The target is a site-specific DNA-methyltransferase (adenine-specific) from Bacillales.

Target sequence: MVLYGRKIVDPLPTLGGKSQIIDRICRIIEFAHEEFGIVGISDLFAGGNRLFLHLDIVKELEFKIANEIDLGVVNFFRCLQNAYTIDELINYIVILADEYKDEDLFNMANDERRDKNTDFIRSGALTYIVAKYSRAADRQTFCKEKADRGIPIKSLEKFYFLDEVYSEVQLICGDYKVPFNMYKDRSDVLVYLDPPYITTDEKGEGKKTRRRKKMKEPEEPKETKETTGYIDKFTVADHEELVNMALTTKNKVIISGYKNAIYERLEANGFHRYFMGEVLVPSSGKGKKEKEYIWCNFEVPAYLVEEEFVE

Starting minibinder: MKEPAIIIDDDSVEYTGEFSEETKELAEEFREAILDEKASSSKIIKLLDELKSKNPNLKIIIQI

All structures and binding changes described here are computed predictions, not experimental observations.

## Variant 1

Editing the binder with E3→S, F30→L and I62→L is expected to weaken binding relative to the starting design, our first template. In the template, E3 hydrogen-bonds to target N82 and F30 grazes target M182. I62, on the binder's third strand, packs against target I172 and pairs backbones with C173. The variant has no reliable pose, so the cause is unclear.

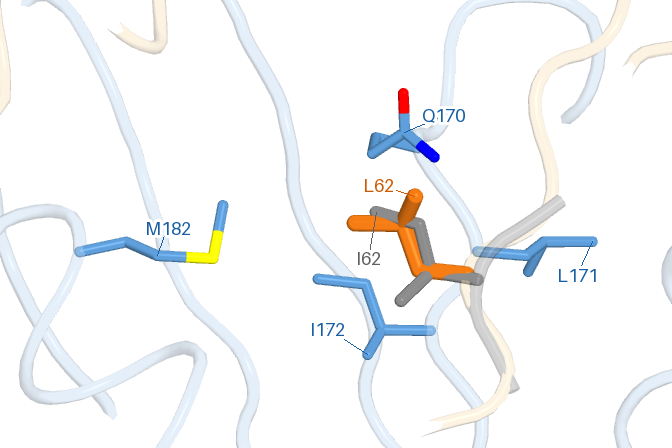
I62→L near target L171, I172 and M182, with old side chains gray, new ones orange and target residues blue. Each close-up shows one of several predicted models, with close polar atoms joined by dashes; only those that persist from model to model count as bonds in the text.

## Variant 2

With E3→Q, A5→L and K59→L, the binder is expected to bind about as tightly. Its pose shifts: Q3 lies against target F120, L5 against K116, and L59 trades a hydrogen bond to Q81 for packing around V74, R78, L171 and C173. Gains and losses may cancel, and the template stays.

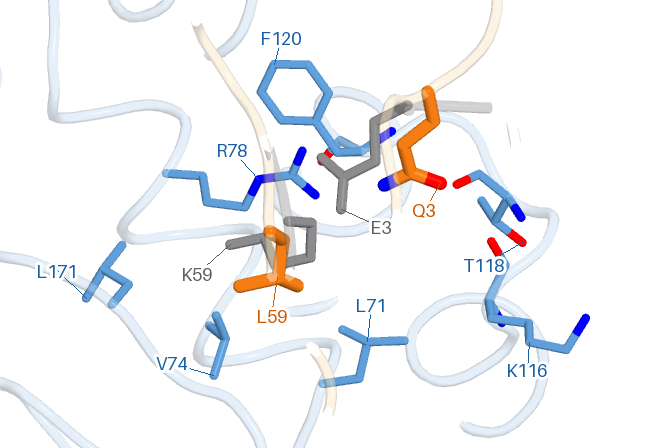
K59→L and E3→Q near target R78, F120 and L171, with the old binder laid onto the new pose.

## Variant 3

Under the A5→Q, S41→L and I62→M variant, interaction is predicted to be strongly disfavoured, and no dependable pose emerges. The template's S41, in helix 2, hydrogen-bonds to the target backbone at M182, K184 and D185. Leucine lacks the hydroxyl and adds bulk, making it a plausible culprit.

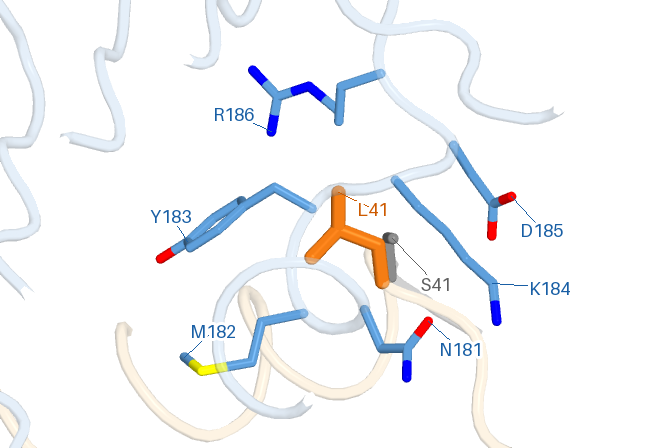
S41→L near target M182 to D185, with the variant laid onto the earlier pose.

## Variant 4

Carrying L48→Q and I64→V, the modelled complex appears more stable than the template. L48 only brushes target Y183, whereas glutamine's amide hydrogen-bonds to it, which may explain the gain. The smaller V64 still pairs with the target's C173 backbone and packs against V178. Both edits carry forward.

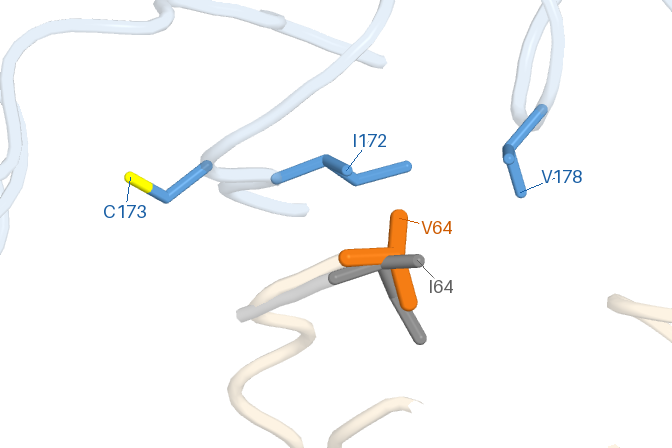
I64→V beside target I172, C173 and V178.

## Variant 5

Predicted binding after E32→K and E37→P is about the same. Binder position 32 has no lasting target contact. Loop position 37 hydrogen-bonds to target K184 through its backbone, and proline preserves that bond. The template is unchanged.

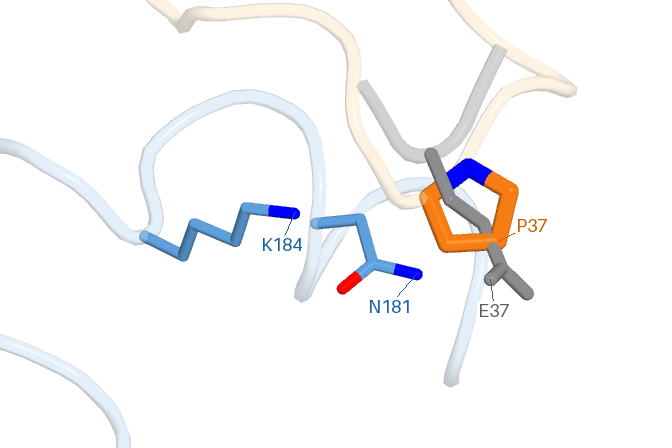
E37→P near target N181 and K184.

## Variant 6

Together, E37→P, S42→E and L51→I are expected to improve binding, and they enter the template. P37 again holds target K184, while neither helix 2 edit makes steady contact. Elsewhere, binder I45 gains packing on target R186, I62 on M182 and Q63 on C173, although I60 loses its bond to Q170. Any benefit may be indirect.

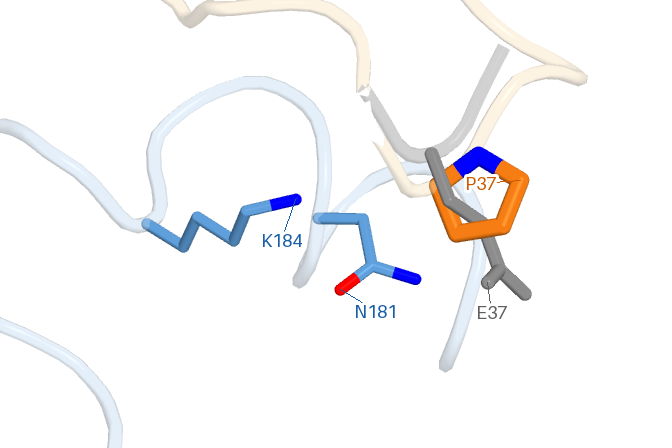
E37→P with target N181 and K184.

## Variant 7

Under the S41→N, K59→R and V64→Y variant, interaction is predicted to be strongly disfavoured. No pose is trustworthy. Each edit enlarges a contacting residue: S41 at the target's K184 loop, K59 (now bonded to the target's S167 backbone) and V64 against target V178. Crowding is possible at any of them.

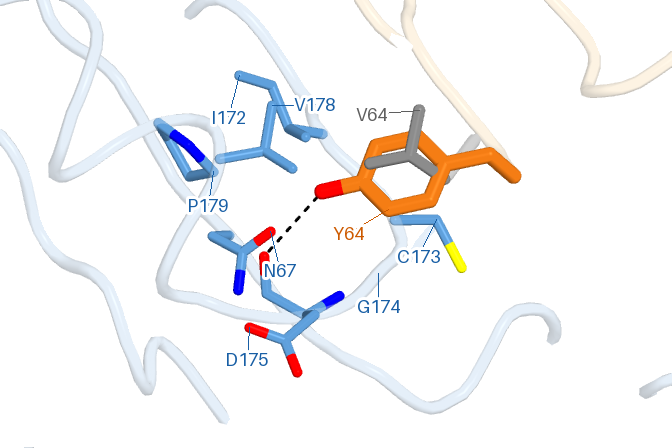
V64→Y near target C173, G174 and V178.

## Variant 8

Carrying V13→A, E28→D, I34→V and A39→S, the modelled complex appears more stable and becomes the template. V34, in helix 1, still packs on target M182, and S39 gains a backbone hydrogen bond to K184. Binder I60 regains its bond to target Q170. Positions 13 and 28 make no steady contact, but credit cannot be divided.

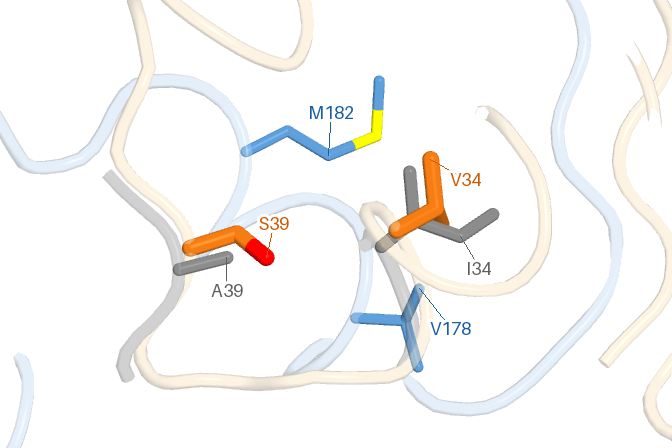
I34→V and A39→S, with target V178 and M182.

## Variant 9

With G17→Q and Q63→E, the binder is expected to bind about as tightly. Position 17 has no steady contact. E63 swaps packing on target C173 for a salt bridge with K116. Burying charges costs hydration, which may offset their attraction. Neither edit is adopted.

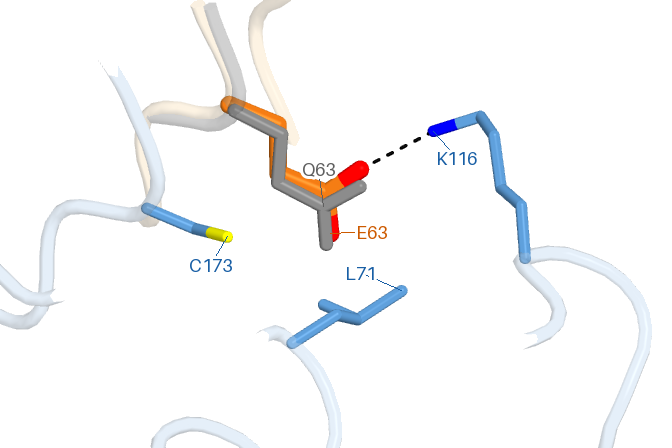
Q63→E near target L71, K116 and C173.

## Variant 10

Predicted binding after D9→K, E32→K and S40→T is stronger, so the template takes all three. Binder D9 has already lost its original salt bridge to target K116, and neither lysine makes steady contact. T40, like serine, only skims target D185. Binder Q63 gains packing on target L71, but the contacts explain little.

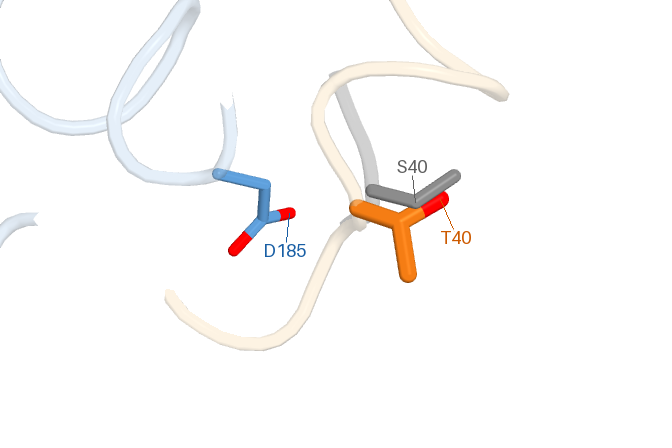
S40→T beside target D185.

## Variant 11

Combining S41→P, I45→M and Q63→F is expected to weaken binding greatly. Proline has neither hydroxyl nor backbone NH, and P41 merely packs against target M182 and K184. Binder P37 and S39 also lose their bonds to K184. M45 keeps target Y183 but loses R186, while F63 adds packing on C173. The lost hydrogen bonds probably outweigh that addition.

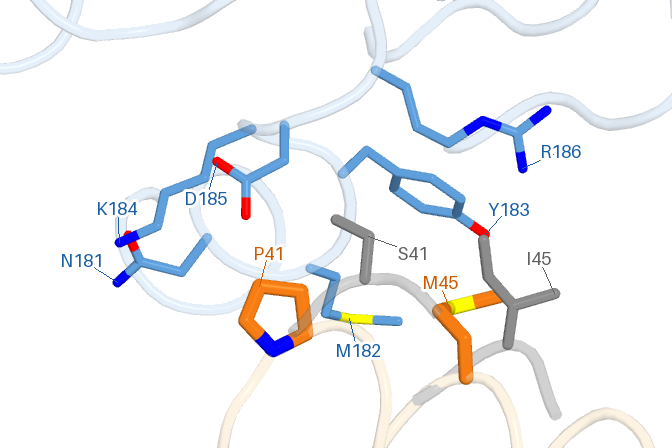
S41→P and I45→M along target N181 to R186.

## Variant 12

Under the I60→Q, I61→Q and Q63→I variant, interaction is predicted to be strongly disfavoured. Position 60 loses its backbone bond to target Q170, and position 61 its packing on R78. The pose shifts, with I63 taking over I62's place against target I172. Rearranging the strand's hydrophobic pattern seems to make it slip.

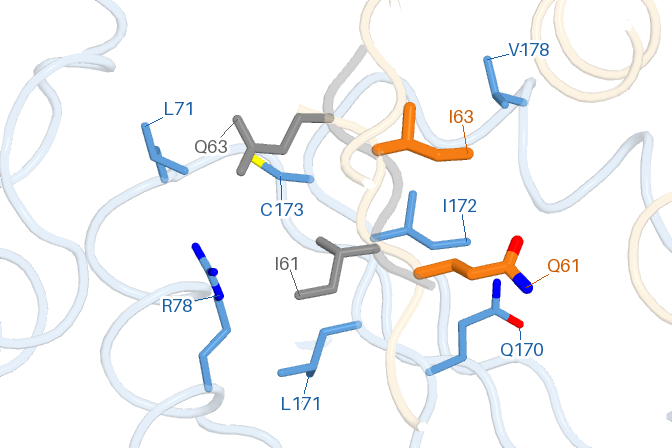
Q63→I and I61→Q near target R78, I172 and C173.

## Variant 13

Carrying K59→A and I60→L, the modelled complex appears far less stable than the template. Alanine cannot make lysine's bond to the target's S167 backbone, and binder S39 releases target K184. L60 keeps the Q170 bond, though leucine favours strands less than isoleucine does. Either edit could be responsible.

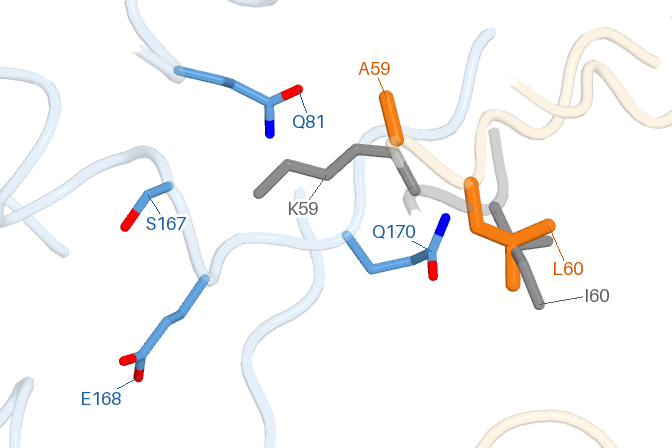
I60→L and K59→A near target S167 and Q170.

## Variant 14

With M1→L, E3→R and I62→M, the binder is expected to bind less tightly. L1 remains peripheral, and R3 leaves target N82 for a salt bridge with E168. M62 retains the backbone pairing and the packing on target I172 and M182. Methionine's flexibility may carry a cost, but the contacts show no clear cause.

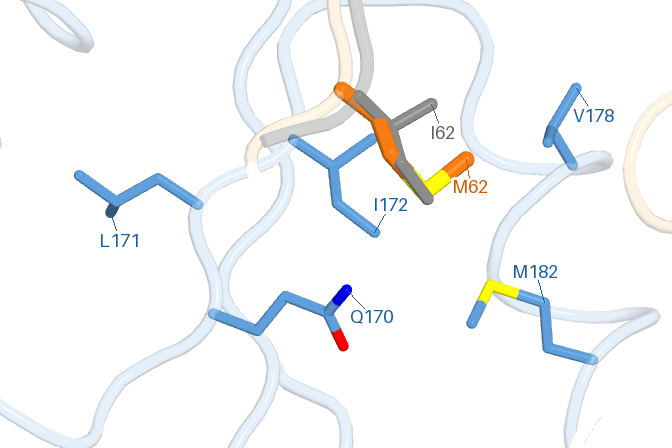
I62→M near target I172, V178 and M182.

## Variant 15

Predicted binding after D10→T, G17→Q and I44→V is stronger, and this variant becomes the template. Only position 44 steadily touches the target, packing on M182 before and after. Valine evidently suffices there, though the contacts do not account for the gain.

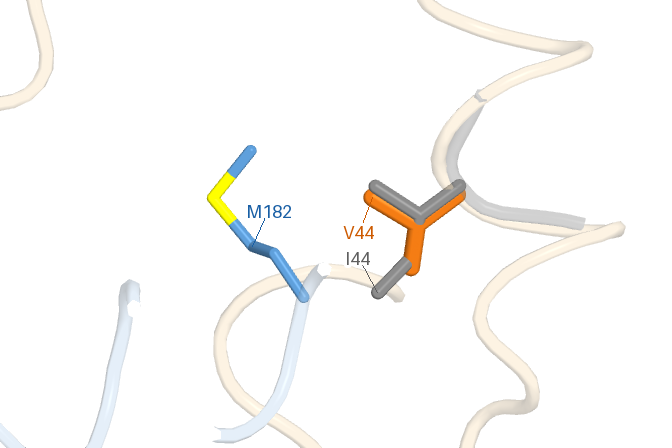
I44→V against target M182.

## Variant 16

Together, S41→G, Q48→L and I60→P are expected to weaken binding greatly, and no credible pose remains. Glycine removes the hydroxyl serving the target's K184 loop, and leucine removes the amide now bonded to target Q170. Proline suits strand pairing poorly. Each could contribute.

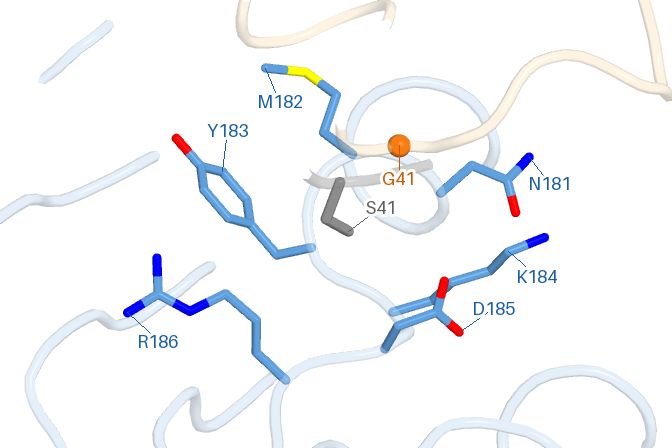
S41→G beside target N181 to R186.

## Variant 17

Under the T10→S, V34→I and I61→D variant, interaction is predicted to be disfavoured. Position 10 still makes no steady contact, and I34 reaches target V178 as well as M182. D61 replaces packing on target R78 with a salt bridge, while binder Q63 loses target L71. Aspartate is a poor strand former, which may outweigh the charge pairing.

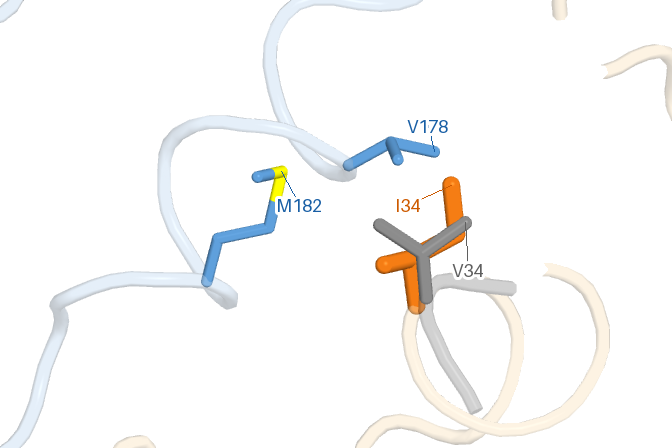
V34→I near target V178 and M182.

## What the target wants

Variant 15 is the best overall, with predicted binding far stronger than the starting design's and a confidently modelled interface.

Final sequence: MKEPAIIIKTDSAEYTQEFSEETKELADEFRKAVLDPKSTSEKVIKLQDEIKSKNPNLKIIIQV

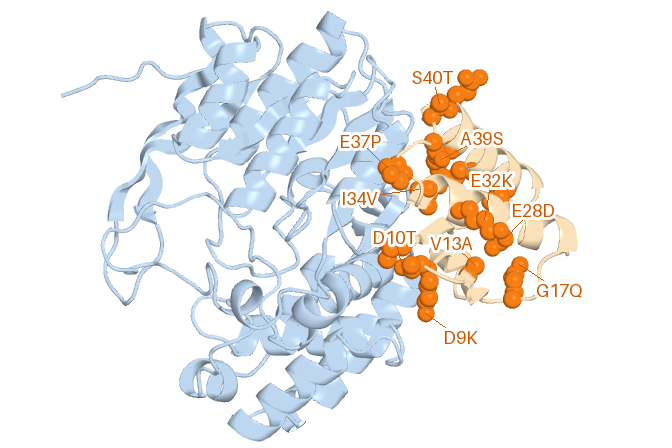
The final complex, target pale blue and binder pale orange, with side chains that differ from the start as orange spheres.

The predictions favour a binder strand, positions 60 to 64, that hydrogen-bonds along target Q170 to C173. It suits branched hydrophobic residues: isoleucine at 60, at 61 against target R78 and at 62 against I172 and M182, then valine at 64 against V178. Binder K59 supplies a polar contact to target S167, and Q63 rests on L71.

They also favour serine at binder position 41, bonded to the target backbone from M182 to D185 and supported by the backbones of binder P37 and S39. Binder V34 and V44 cover target M182, I45 packs on Y183, and polar Q48 can reach Y183 or Q170.

Avoid replacing S41, I60, I61 or I62: every variant that does so is predicted to bind less well, although each includes other edits. Added salt bridges bring no predicted gain in these variants, so preserving the backbone hydrogen bonds and compact packing appears to matter more.